Q: The target is nucleoside deoxyribosyltransferase: MKLYVAGPMTGYPRWNFDAFERGASALRSAGFDVVSPAEIDLAEGFDPDAPAELFTREHLIAALRRDFELVLQSDGVALLDGWRHSKGALAERAIARAAGIPARPVALWLADGPTVQEGSNK

The starting minibinder is: PFNLSFDFEGLSPMERFERALELVDEYADSGYNFEDYDEQIIQLLIDVLADFDFYNDKSGYSFR

Predicted starting complex, target first:
Amino acid sequence: MKLYVAGPMTGYPRWNFDAFERGASALRSAGFDVVSPAEIDLAEGFDPDAPAELFTREHLIAALRRDFELVLQSDGVALLDGWRHSKGALAERAIARAAGIPARPVALWLADGPTVQEGSNK
Amino acid sequence: PFNLSFDFEGLSPMERFERALELVDEYADSGYNFEDYDEQIIQLLIDVLADFDFYNDKSGYSFR
């Protein structure tokens, strides 16, 4: 089961990459495959320690478009803390729900594991 | 009639974004085949997000 990790980046220290790393690590340890936009950004040369003013509106829009396509290729969306106040995460969750792709907090994915069955909890 | 035309009615950028999220949820509930509308949904969300002034955004929300 492949999960896309969604959460706030803009305005956080180091674009919240530490939280993305912790979330991806926990999900992988539980047996999920993980797609993280933070890891892809790093692989493409993004530097989360660079001054934020180096990033343009066009760069951020291009990243969102790339990330929407990654969501559609995933089996689920794992939501990091703070997602309710991230426009990107809200949009990714909305696209996922429209495509019939479950979107849940990371903690719920960890509790159920890679073979999730909705409504069978307890 | 589809709900995608609502976003041009003098709403703030945040109100347009929230309406777009509601419209996408209505599609999820309506029984439309997502694959017939996926590009329109993506473009709607990109369009409403592009309305924000990234460096003067008053919403208090993280952009990405």
């Amino acid at each position: 089961m492949k999960l896309y990790v969604a959460g706030p980046m803009t305005g956080y220290p180091r674009w919240n990459f530490d939280a993305f790393e912790r979330g991806a690590s926990a999900l992988r340890s539980a047996g999920f495959d993980v797609v993280s936009p933070a890891e892809i950004d790093l692989a493409e040369g993004f530097d989360p320690d660079a001054p934020a003013e180096l990033f343009t509106r066009e760069h951020l829009i291009a990243a969102l478009r790339r990330d929407f396509e990654l969501v559609l290729q995933s089996d689920g969306v794992a939501l990091l803390d703070g997602w309710r106040h991230s426009k990107g995460a809200l949009a990714e969750r909305a696209i996922a729900r429209a495509a019939g792709i479950p979107a849940r907090p990371v903690a719920l994915w960890l509790a159920d594991g890679p073979t999730v069955q909705e409504g069978s909890n307890k | 009639p589809f709900n995608l035309s609502f976003d041009f009615e003098g709403l703030s950028p945040m109100e347009r974004f929230e309406r777009a999220l509601e419209l996408v949820d209505e599609y999820a509930d309506s029984g439309y085949n997502f694959e017939d509308y996926d590009e329109q949904i993506i473009q709607l969300l990109i369009d409403v997000l592009a309305d924000f002034d990234f460096y003067n955004d008053k919403s208090g929300y993280s952009f990405r």

A: Every structure and outcome here is a prediction, with no binding measurements behind it.

Q: What does the binder mutation F63R do?

A: Computed binding stays about the same, so the starting design remains the current lead. In the binder's loop, Phe63 rests against the target's Thr10, Leu60 and Leu64 and shares a backbone hydrogen bond with its Gly88. Arginine keeps only Leu60 but adds a salt bridge to target Asp41. Elsewhere, the second helix gains contacts while the loop loses some, so gains and losses may cancel.

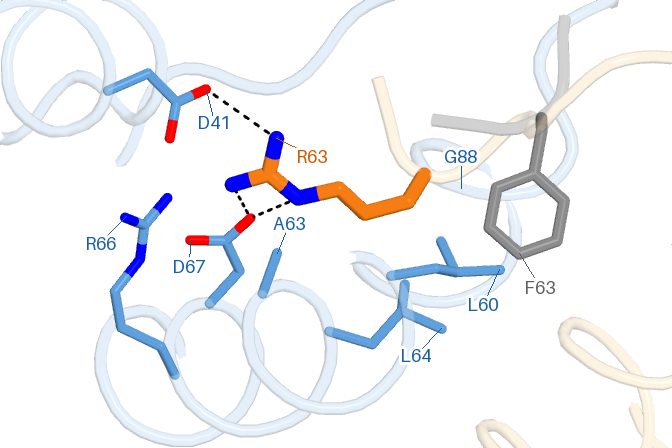
F63R is shown with the old binder laid onto the new pose, the old side chain gray, the new one orange, and target residues including Asp41, Leu60 and Leu64 blue. Only one of the repeated predictions is pictured each time, with dashes for its possible hydrogen bonds; only those that persist from model to model count as bonds in the text.

Q: How does D38R fare?

A: It comes out ahead in the prediction and becomes the current lead. Asp38, in the binder's second helix, has no steady target contact. Arginine forms a salt bridge with target Glu69 and lies against target Leu72, suggesting that a long, positive side chain suits this acidic spot. Binder Glu39 also pairs with target Arg65, while binder Tyr27 and Phe34 gain contacts with target Ala98 and Ile95, respectively.

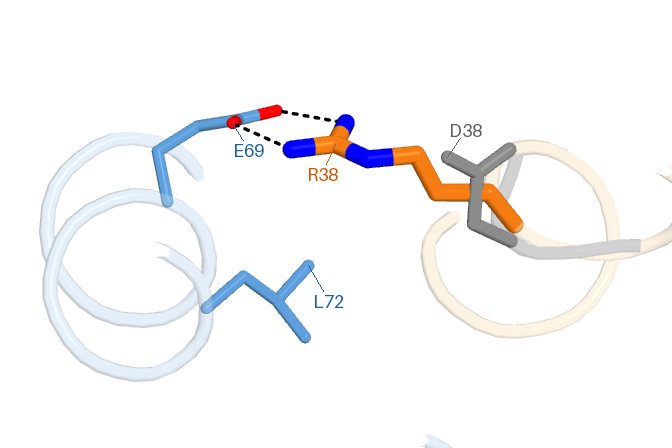
D38R is shown with target Glu69 and Leu72.

Q: With Arg38 in place, what about Y55I?

A: Predicted binding is essentially unchanged, and the tyrosine stays. In the binder's loop, Tyr55 hydrogen-bonds to the target backbone at Ala52, Glu53 and Phe55. Isoleucine has no hydroxyl and only grazes the first two. Those bonds seem to add little, perhaps because water can satisfy the same groups.

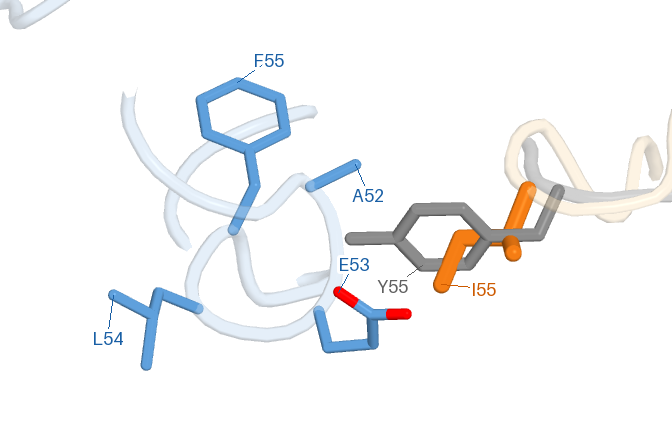
Y55I appears beside the target stretch from Ala52 to Phe55.

Q: What happens with Y27F?

A: Computed binding goes up, making this variant the current lead. The ring, in the binder's first helix, sits against target Ala98 both before and after, and binder Ala50 gains a contact with target Ile61. Dropping the hydroxyl may suit a nonpolar patch, but the contacts do not clearly explain the gain.

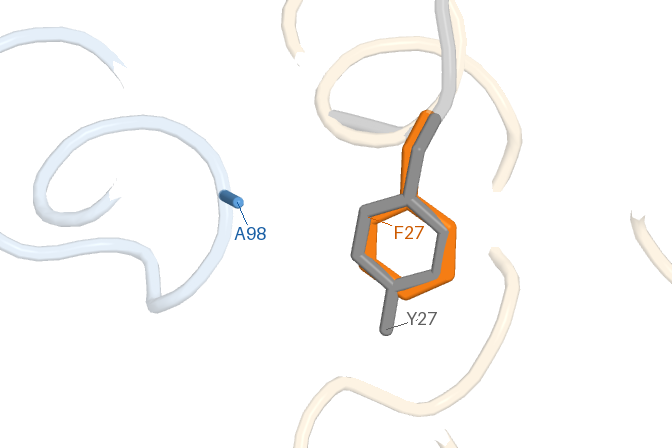
Y27F is drawn with target Ala98.

Q: And F63W, on top of Y27F/D38R?

A: The prediction is about level, so the binder keeps Phe63. Tryptophan preserves the contacts with target Leu60 and Leu64 and the backbone bond to target Gly88, but gives up target Thr10. Binder Ala50 also loses touch with target Ile61. The larger ring appears to fit without finding a new partner.

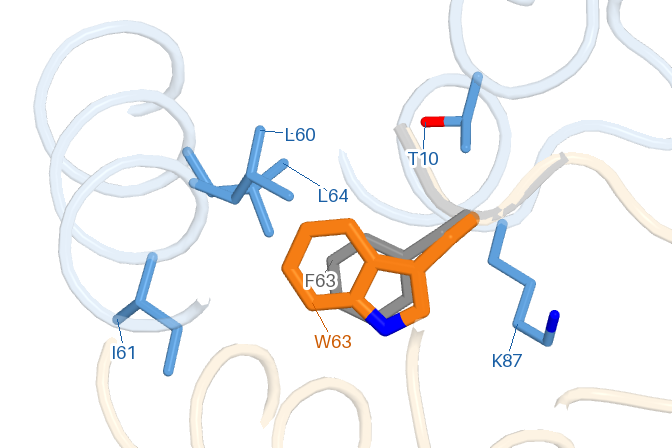
F63W is shown among target residues including Thr10, Leu60 and Leu64.

Q: What comes of L45A?

A: Computed binding hardly moves, and the leucine is retained. From the binder's second helix, Leu45 reaches the target's Phe68, Ala91 and Ile95, whereas alanine reaches only Phe68. Binder Phe34, Ile41 and Ile42 also lose target Ile95, though binder Leu21 picks up target Ala91. Shedding this much nonpolar contact would usually be costly, and the contacts leave the tolerance unexplained.

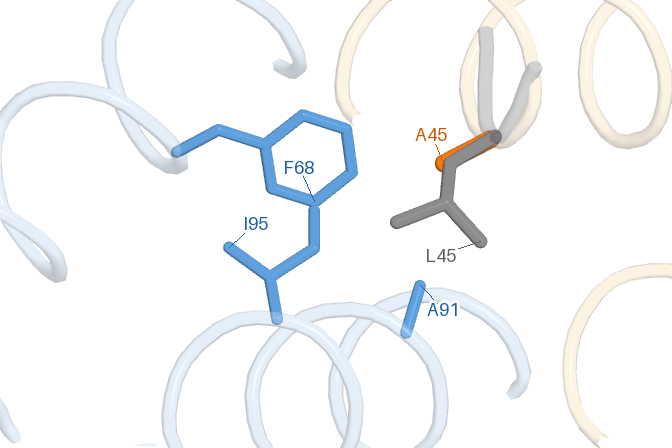
L45A appears with target Phe68, Ala91 and Ile95.

Q: How does E35A compare?

A: It is expected to bind about as well as the current lead, which stays as it is. Neither glutamate nor alanine makes steady contact with the target from this position in the second helix, so the charge probably matters little to the interface.

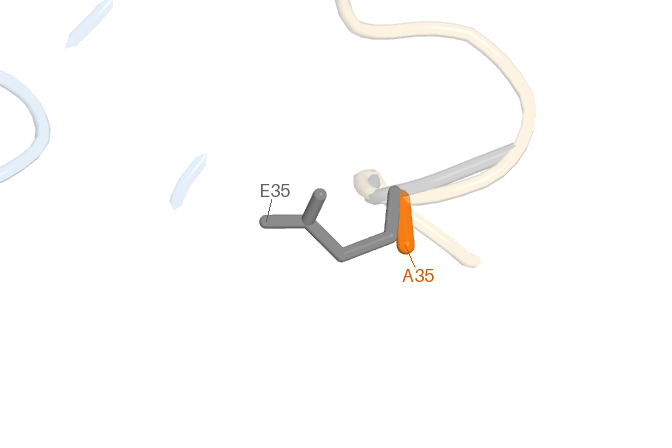
E35A is shown with no target residue close enough to draw.

Q: What does V24L do?

A: Predicted binding holds steady, and the mutation is set aside. Val24, in the binder's first helix, meets target Ala94, and so does leucine. The longer side chain gains no partner, while binder Ala28 loses its contact with target Ala98.

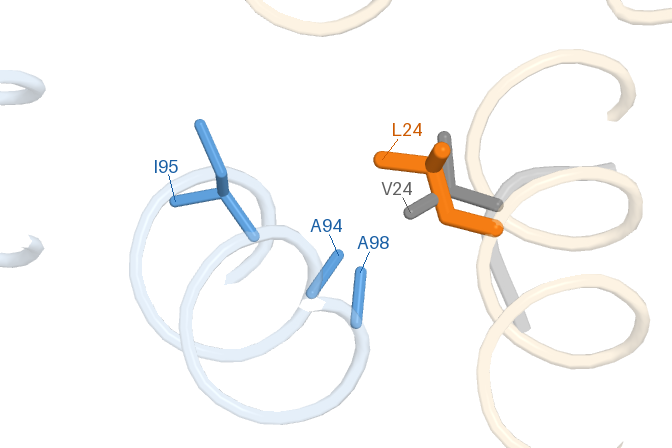
V24L is drawn beside target Ala94, Ile95 and Ala98.

Q: What about F54W?

A: The variant roughly ties with the current lead in the prediction and is not carried forward. Phe54, in the binder's loop, leans on target Leu60. Tryptophan keeps that contact and extends to target Arg57. Aromatic rings can stack favorably with arginine, but this added contact brings no evident benefit.

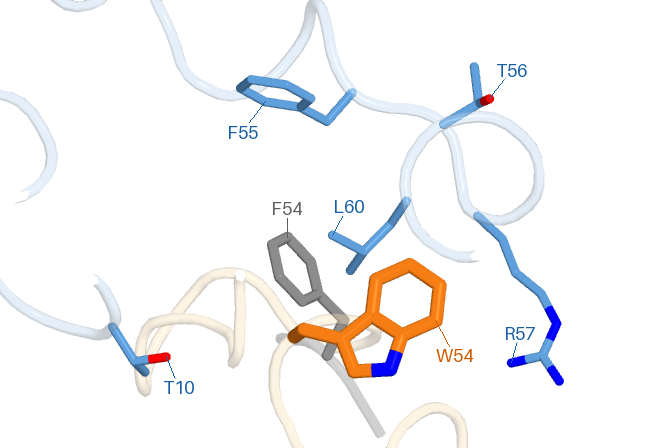
F54W is shown with target residues including Arg57 and Leu60.

Q: How does F34N fare?

A: It is a poorer predicted binder, so the phenylalanine stays. Phe34, in the binder's second helix, covers a nonpolar patch made of the target's Leu72, Ile95, Ala98 and Ala99. The smaller, polar asparagine holds none of these contacts. Binder Arg38 also loses its salt bridge to target Glu69, and binder Ile41 and Ile42 lose target Ile95, although Ile42 gains target Phe68. The ring probably both buries this patch and helps seat the helix.

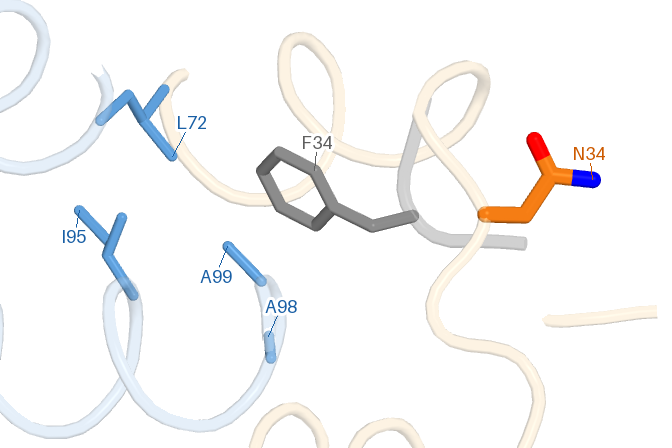
F34N appears with target Leu72, Ile95, Ala98 and Ala99.

Q: What is the effect of R16K?

A: Computed binding is much the same, and the current lead stands. Binder Arg16, in the first helix, has no lasting contact with the target. Lysine has none either and carries the same charge, which fits a neutral result.

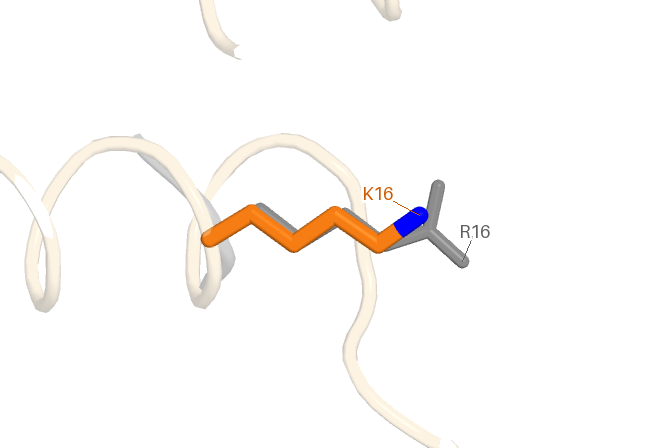
R16K is pictured without target residues, as none is near enough.

Q: And Y61T?

A: It comes out about even in the prediction, and the tyrosine is kept. In the binder's loop, Tyr61 spreads over the target's His85, Lys87 and Leu90, while threonine touches only Lys87. Among other shifts, binder Phe54 loses target Leu60, and binder Ile42 trades target Ile95 for Phe68. The ring seems dispensable, though the contacts do not show why.

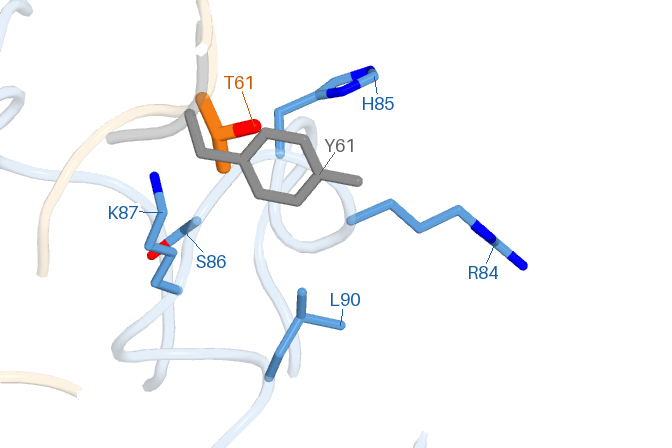
Y61T is drawn with target residues including His85, Lys87 and Leu90.

Q: What happens with F17M?

A: Expected binding barely changes, so the mutation is not adopted. Phe17, in the binder's first helix, lies against target Lys87 and Leu90. Methionine keeps only Lys87. A flexible, nonpolar side chain may be enough to cover the hydrocarbon part of that lysine.

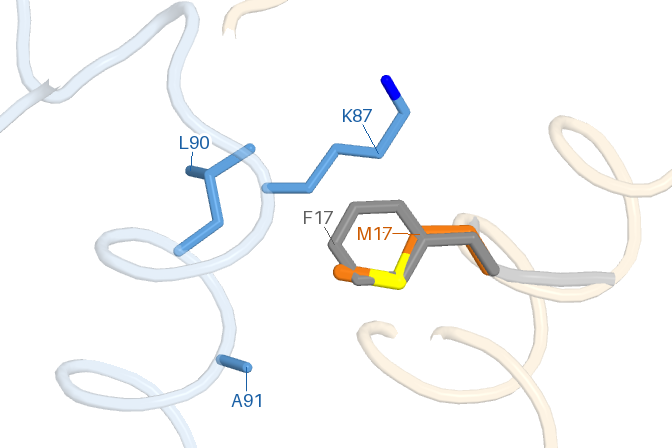
F17M is shown beside target Lys87, Leu90 and Ala91.

Q: How does V24I compare?

A: Computed binding is about level, leaving Val24 in the binder. Isoleucine meets target Ala94 just as valine does, while binder Ala28 and Ala50 lose their respective contacts with target Ala98 and Ile61. Together with V24L, this suggests that the site accepts a slightly larger aliphatic side chain without rewarding it.

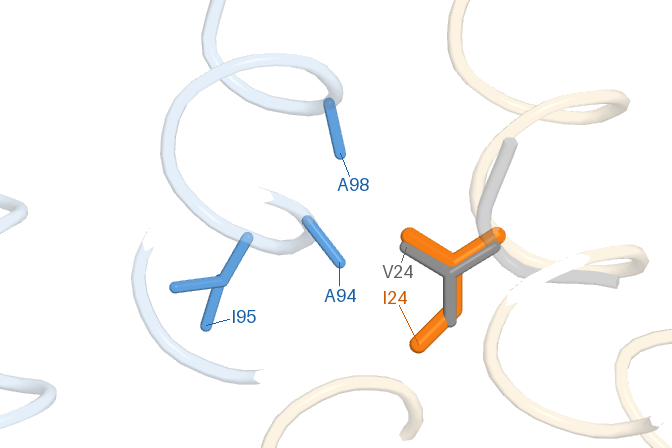
V24I appears with target Ala94, Ile95 and Ala98.

Q: What does L49I do?

A: This variant is expected to be a stronger binder and becomes the current lead. At this position in the second helix, leucine and isoleucine both contact target Leu64 and Lys87. The differences lie elsewhere: binder Ile42 gains target Phe68, binder Phe63 gains target Lys87, and binder Arg64 gains target Phe55, while binder Tyr55 loses a hydrogen bond to the backbone of target Glu53. Branching closer to the backbone may let the helix and loop settle more snugly against the target.

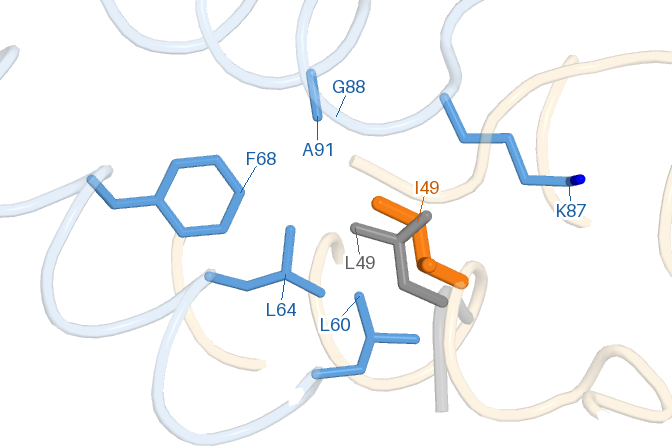
L49I is drawn among target residues including Leu64, Phe68 and Lys87.

Q: With Ile49 carried forward, what about F17L?

A: Predicted binding stays about the same, and the binder retains Phe17. Like methionine, leucine holds on to target Lys87 and lets go of target Leu90. Both variants suggest that this position does not need an aromatic ring.

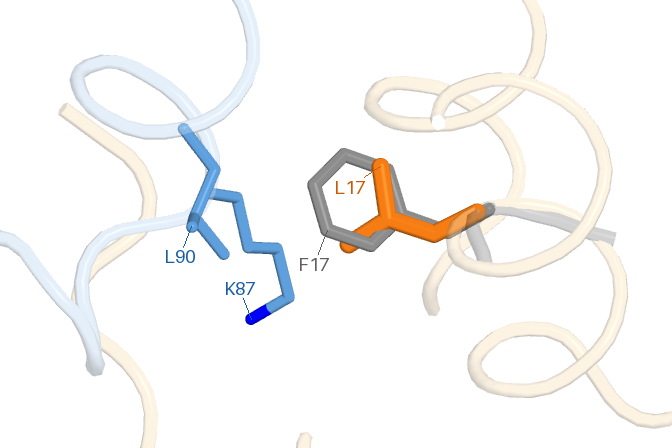
F17L is shown with target Lys87 and Leu90.

Q: Which design is best overall?

A: The variant carrying Y27F/D38R/L49I, which comes out far ahead of the start in the prediction. Its sequence is: PFNLSFDFEGLSPMERFERALELVDEFADSGYNFEDYREQIIQLLIDVIADFDFYNDKSGYSFR

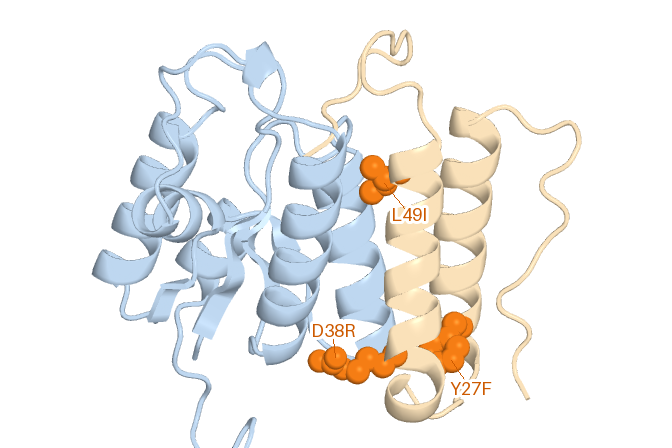
The whole final complex is shown with the target pale blue, the binder pale orange, and the side chains changed by Y27F/D38R/L49I as orange spheres.

Q: What does this target want from a binder?

A: The predictions favor nonpolar side chains over the target's helical surface, flanked by complementary charges. The clearest case is binder Phe34, on the patch around target Leu72, Ile95 and Ala98, where a small polar replacement is the thing to avoid. They also favor binder Arg38 over aspartate opposite target Glu69, Phe27 over tyrosine against target Ala98, and Ile49 over leucine beside target Leu64 and Lys87.

In the modelled interface, binder Ile42 and Ile46 also cover target Phe68, and salt bridges join binder Asp25 to target Arg97, binder Glu39 to target Arg65, binder Asp57 to target Lys87, and binder Arg64 to target Asp41 and Asp67. No variant mutates these binder residues, so their individual worth is uncertain.

Extra bulk at binder positions 24, 54 and 63 earns no predicted gain, and positions 17, 45, 55 and 61 each tolerate a smaller side chain. The predictions favor matching shape and charge at particular sites over simply enlarging side chains.